Biochemist: The target is preprotein translocase subunit SecB from Morganellaceae: MTKSLIDTAKKKLNLVNVVMKNGSFAINSDLKATFIEEEFGDGRNTETQTMCGVIQAYPLIAKDESQYAYIFEFEAAVRILSKDDEDNEIIIFMINGLFEVSYNSKEKLREEELKAFANAQVAFDAWPYWRSFVHESCSKMGTPRLRIGGYIPNSN

The starting minibinder is: MLSLIIQAGKNGIIFYDKKKNEVIVYVNGKEKAKKAFDSQNAALIFAFLILSGYSEEEAEKIVEEKKDEKEIQISTPSGTLLLYPDGRVKIFQK

Folding the sequences together gives this model.
Amino acid sequence: MTKSLIDTAKKKLNLVNVVMKNGSFAINSDLKATFIEEEFGDGRNTETQTMCGVIQAYPLIAKDESQYAYIFEFEAAVRILSKDDEDNEIIIFMINGLFEVSYNSKEKLREEELKAFANAQVAFDAWPYWRSFVHESCSKMGTPRLRIGGYIPNSN
Amino acid sequence: MLSLIIQAGKNGIIFYDKKKNEVIVYVNGKEKAKKAFDSQNAALIFAFLILSGYSEEEAEKIVEEKKDEKEIQISTPSGTLLLYPDGRVKIFQK
């Protein structure tokens, strides 16, 4: 179900575009910048949590059926947590991005091929845009830079 | 295609089929669980707990306690599940 399905989909699908449909970042408005810098600089009590995934996929078919478009919505997020004196979690800042990753193909793909492709390739194609948005967001918030590593796909 | 594919950390994946309300959870390439439920919330709570190391029996008990809440937040040592009333899903991992 895995590598041969991915290889088949890769041969049929050509990346058309990556567009960020929604992007947000928020710093905890109850915290002063100097306090946030101290918490990060200390390093002792911060925790990084991340998420990513394909949250929707849909086809668009040309009227003459000579072309197929496959559009994936990819979401990624990161949040930085700390703890107060009572051991309650507090969010220091968070960043969220929703990306539309579009492909075309001359052939219709099967659902199993699309699922395999989404699991392997869609995140890889979106990842540079996600990394760039994280970098830009940290700059605007005045927080230390979060380093988002290169994308490493999971295997099934 | 009406599926969610959620990459959870370096080694975990949740496949959720919206038509069947069925989840499949993989850890390190191994299928840890496959189960269908009556709702999206039930399926995703179960999947998150399996990914977090709960047994199927433990996960099912928590699913029954929580699945009908309007807004769900479940935290474990490995991450946090957030389910919103409008159907948005967030699964954060350490």

All structures and binding effects here are computed predictions that experiments would have to confirm.

What does S3→D + I5→T + S75→K do to the binder?

Structural biologist: Computed binding goes up, making this the working design. D3 and K75 form new salt bridges with target K115 and E89, respectively. T5 keeps the backbone pairing with target V54 and adds a hydrogen bond to N119. Any of the three could be responsible.

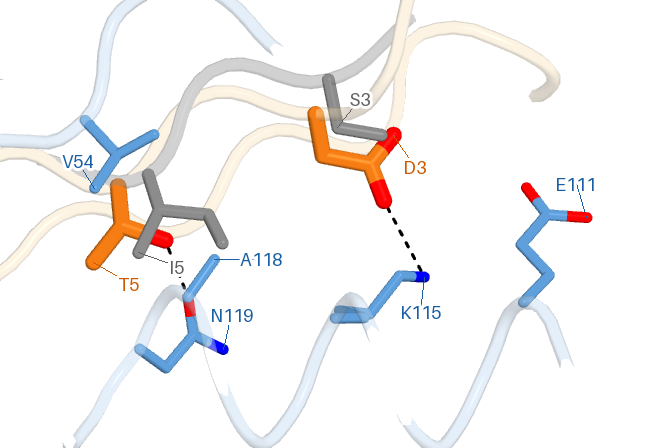
I5→T and S3→D (old side chains gray, new orange) with target V54, K115 and N119 (blue). The close-ups each come from a single predicted structure, whose polar contacts are dashed; only those that persist from model to model count as bonds in the text.

Biochemist: What about D3→W + D17→F + V89→R?

Structural biologist: That is predicted to be harmful. W3 spreads across target V54, A57 and the helix around K115, but both aspartates' salt bridges to K115 vanish, and R89 only grazes the target. The added bulk may not repay the lost charge pairing.

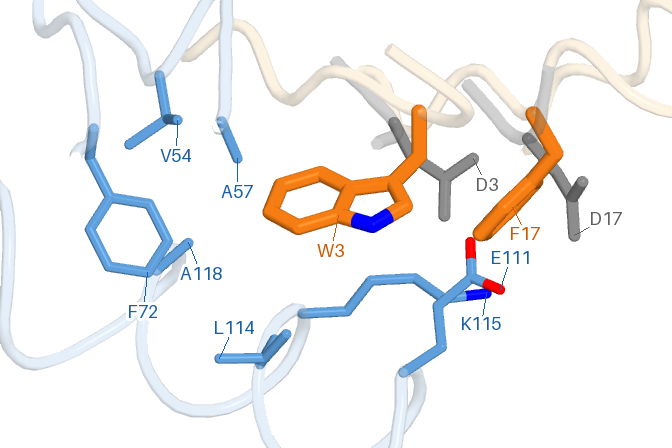
D3→W and D17→F with target V54, A57, E111 and K115.

Biochemist: And G79→S?

Structural biologist: The modelled interface deteriorates. Glycine brushes target Q49, whereas serine finds no lasting partner, and binder G9 loses its backbone bond to target T50. Perhaps a side chain disturbs the local fold, but the contacts don't settle it.

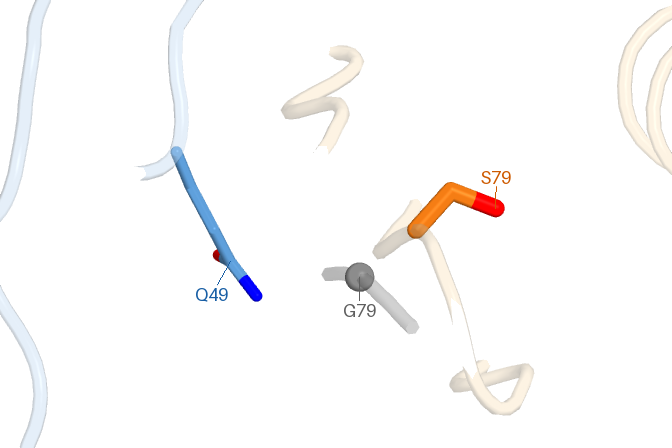
G79→S with target Q49.

Biochemist: How does L4→A + T5→I + Q93→F fare?

Structural biologist: Computed binding goes down. A4 still touches target I55, and positions 5 and 93 keep their backbone bonds. Isoleucine gives up threonine's contact with target N119, which may contribute.

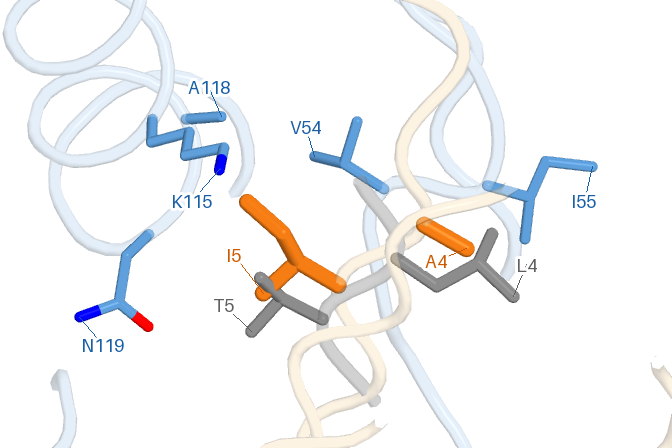
T5→I and L4→A with target V54, I55 and N119.

Biochemist: What happens with Q7→E + I13→V + L51→A?

Structural biologist: The modelled interface improves greatly, and this becomes the working design. E7 stays paired with target C52 and adds hydrogen bonds to Y151 and the backbone of N154, a role that suits a carboxylate. V13 nestles against target N119, N154 and N156, where isoleucine had no stable contact, while A51 stays off the interface. Binder N11 also bonds to target S155. Gripping this C-terminal tail seems to outweigh losing D3's salt bridge and T5's hydrogen bond to target N119.

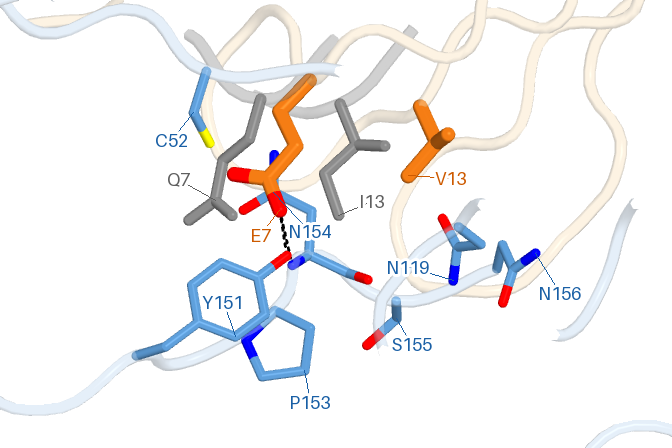
Q7→E and I13→V with target N119, Y151, N154 and N156.

Biochemist: And L2→A + D3→E + E7→D?

Structural biologist: It is predicted to be severely damaging. D7 keeps the charge but loses the bonds to target Y151 and N154, probably because it is too short. A2 lets go of target K115, and E3 bridges to K115 but approaches the like-charged E111, so the blame may be shared.

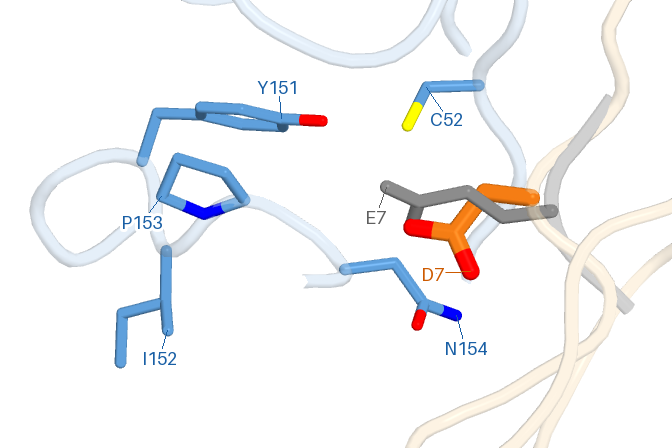
E7→D with target C52, Y151 and N154.

Biochemist: What of N11→L + Q93→D + K94→Y?

Structural biologist: Computed binding falls sharply. In the working design, these side chains hydrogen-bond to target S155 and N154 and form a salt bridge with E47, respectively. The new design cannot be placed reliably on the target, so its contacts are unknown.

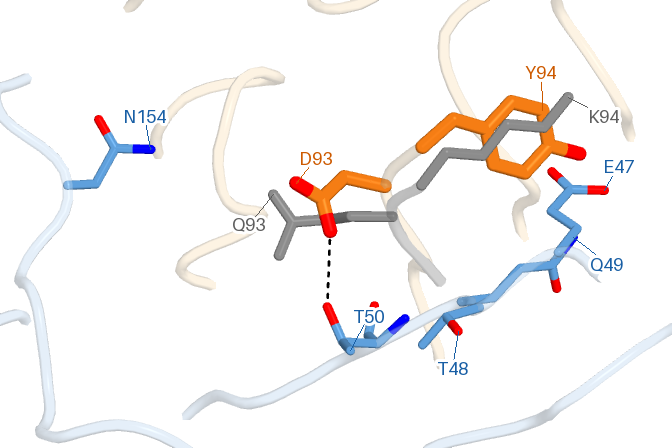
Q93→D and K94→Y with target E47, T50 and N154.

Biochemist: What does L44→F do?

Structural biologist: The modelled interface deteriorates markedly. Neither residue holds a contact with the target from this binder helix, yet E7, V13 and Y26 lose contacts with the target's tail. The larger ring may upset the binder's internal packing.

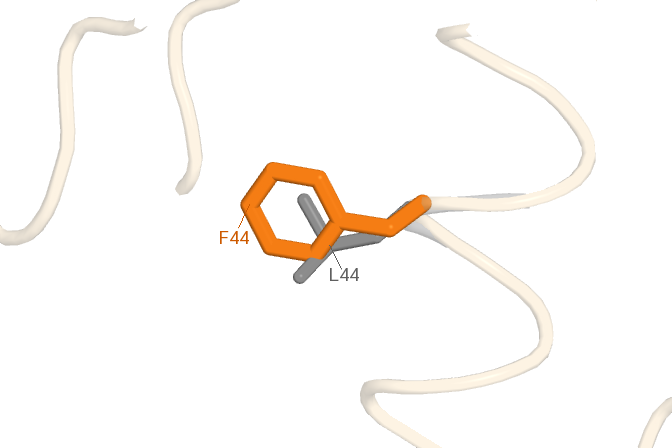
L44→F, with no target residue near enough to draw.

Biochemist: How about V13→S + F15→L + Q93→N?

Structural biologist: This design is predicted to be harmful. S13 hydrogen-bonds to target N119 but abandons N154 and N156. L15 loses target K115 and N156, and the shorter N93 no longer bonds to N154. Together they appear to loosen the hold on the tail.

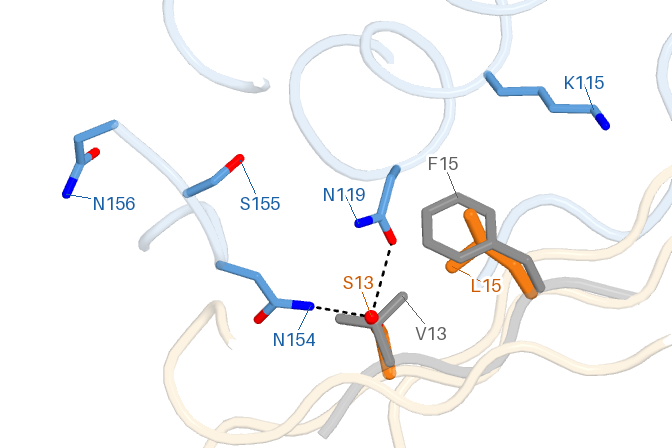
V13→S and F15→L with target K115, N119, N154 and N156.

Biochemist: And I6→K?

Structural biologist: Computed binding drops steeply. Isoleucine only skims the target strand from C52 to I55. Lysine gains a salt bridge to target E75, but binder D3 loses its backbone pairing with target Q56, and Q93 its bond to N154. The β-branched isoleucine plausibly keeps the binder's first strand in shape.

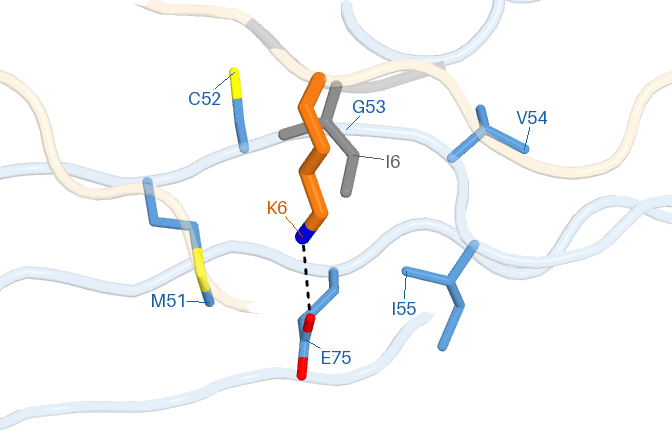
I6→K with target C52, V54, I55 and E75.

Biochemist: What comes of L4→A + F15→Y + F92→L?

Structural biologist: It is predicted to be tolerated, with no real change, so the working design stays. A4 still meets target I55, and Y15 trades packing for a hydrogen bond to target N156. L92 covers phenylalanine's patch of target Q49, T50, M51 and R79, missing only A77.

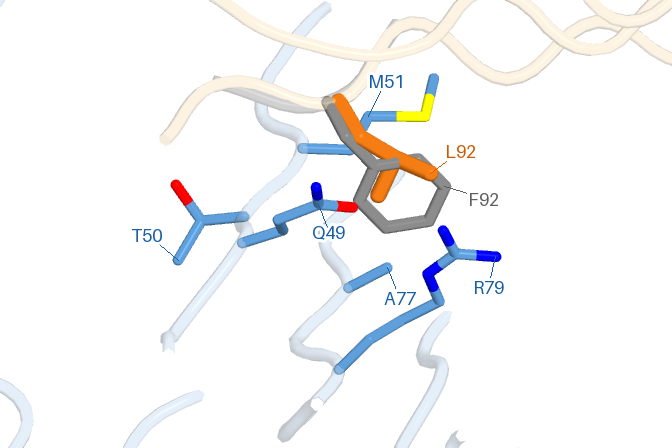
F92→L with target Q49, T50, M51, A77 and R79.

Biochemist: And L2→I?

Structural biologist: That substitution is predicted to be advantageous and joins the working design. Both isomers rest against target K115, but now binder M1 touches target A57 and D3 pairs with its backbone. Isoleucine may favor an extended chain that lengthens the strand pairing.

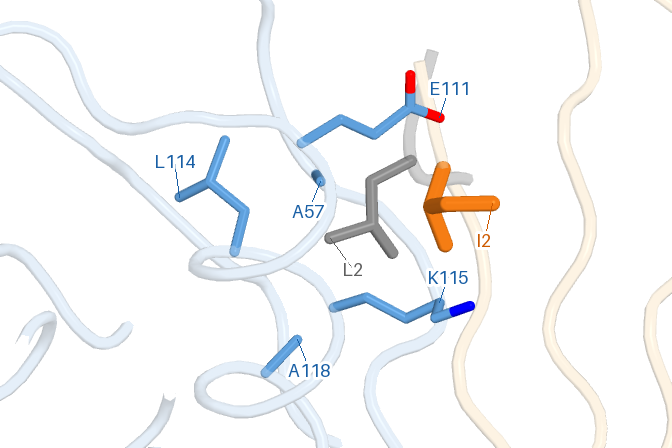
L2→I with target A57, L114 and K115.

Biochemist: What about I2→Q + K18→R + Y26→F?

Structural biologist: Computed binding goes down. Q2 and R18 gain bonds to the target backbone at A57 and I55, but position 2 leaves target K115, and F26, lacking the hydroxyl, leaves N156. The losses apparently outweigh the gains.

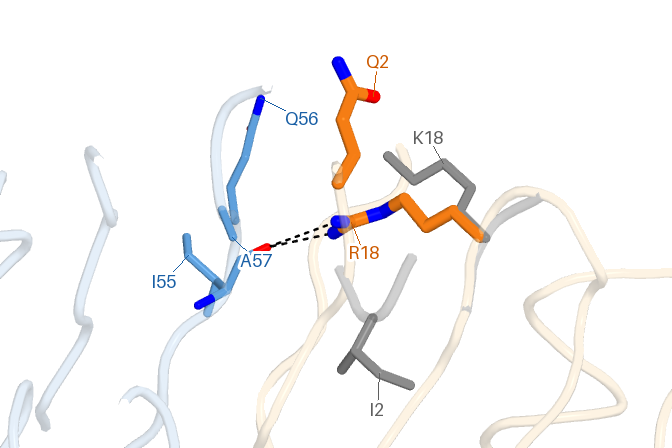
I2→Q and K18→R, with the old binder laid onto the new pose, beside target I55, Q56 and A57.

Biochemist: How does V13→Q fare?

Structural biologist: It is predicted to be very harmful. Like serine, glutamine bonds to target N119 but gives up valine's contacts with N154 and N156. Binder E7 and N11 again lose their bonds to the tail's backbone, suggesting that valine helps seat the tail.

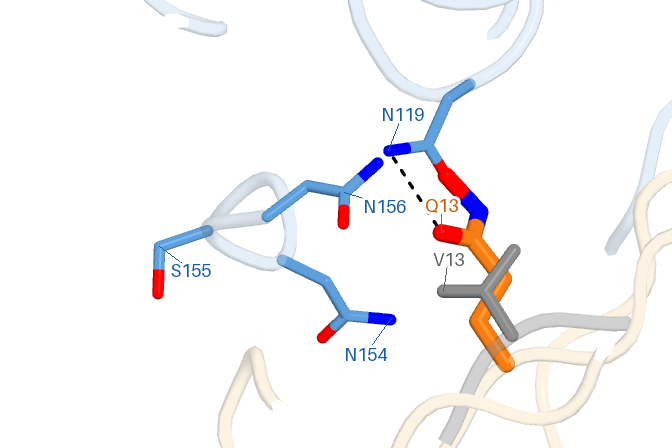
V13→Q with target N119, N154, S155 and N156.

Biochemist: And D3→M + I91→W + F92→Y?

Structural biologist: The modelled interface deteriorates badly. M3 lies against target A57, K115 and A118 but forfeits the backbone pairing with Q56 and A57. W91 adds bulk with hardly any target contact, and Y92 loses target T50. Their effects cannot be separated.

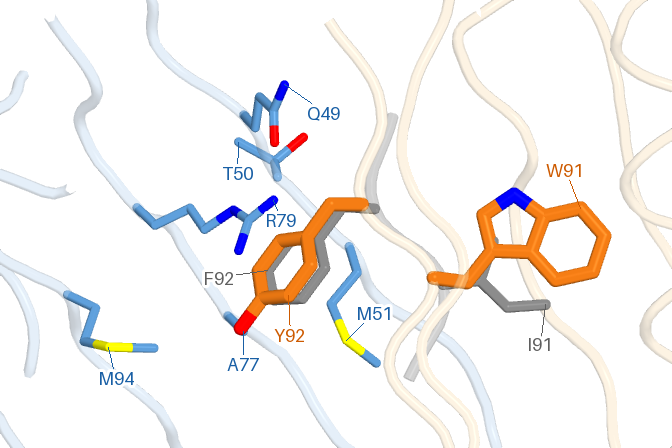
F92→Y and I91→W with target Q49, T50, M51 and R79.

Biochemist: What does A8→H + Y26→H + I91→L do?

Structural biologist: Computed binding goes far down. H8 loses alanine's faint contact with target N154, H26 scarcely reaches N156, where tyrosine rested, and position 91 remains marginal. These small shifts don't fully explain so large a drop.

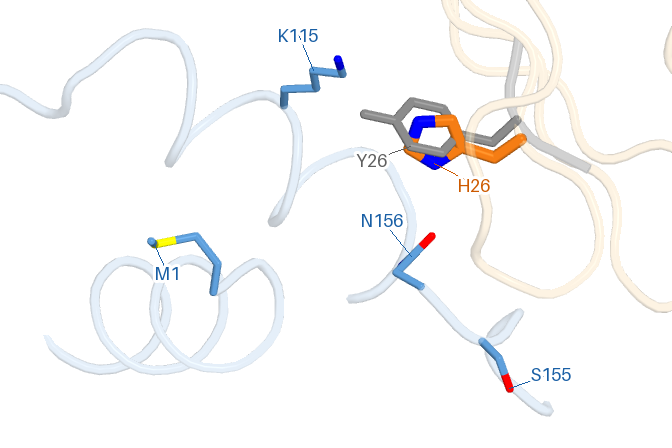
Y26→H with target K115, S155 and N156.

Biochemist: Which design is best overall?

Structural biologist: The one carrying L2→I + S3→D + I5→T + Q7→E + I13→V + L51→A + S75→K. Its interface is confidently modelled, and its predicted binding is far better than the starting design's.

Its sequence is: MIDLTIEAGKNGVIFYDKKKNEVIVYVNGKEKAKKAFDSQNAALIFAFLIASGYSEEEAEKIVEEKKDEKEIQIKTPSGTLLLYPDGRVKIFQK

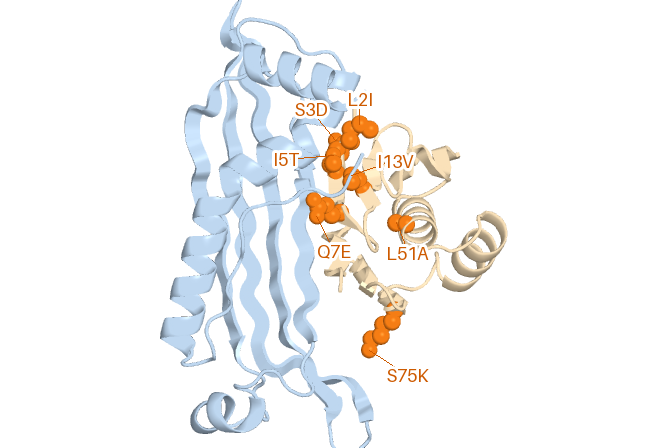
The whole final complex, with the target pale blue, the binder pale orange and side chains that differ from the start as orange spheres.

Biochemist: So what does this target want from a binder?

Structural biologist: The predictions favor backbone pairing along the target strand from T50 to A57, through binder positions 3, 5, 7 and 93, supported by isoleucines at 2 and 6. They also favor holding the target's tail with a long acceptor like E7, a compact nonpolar residue like V13, and the amides of N11 and Q93. Position 92 suits a hydrophobic side chain over target M51, apparently phenylalanine or leucine, while binder K75, K90 and K94 complement target E89, E75 and E47.

They disfavor lysine at binder position 6, polar residues at 13, phenylalanine at 44 and serine at 79. Less certainly, since these came with other substitutions, they disfavor a shorter acid at 7 and large hydrophobic residues at 3.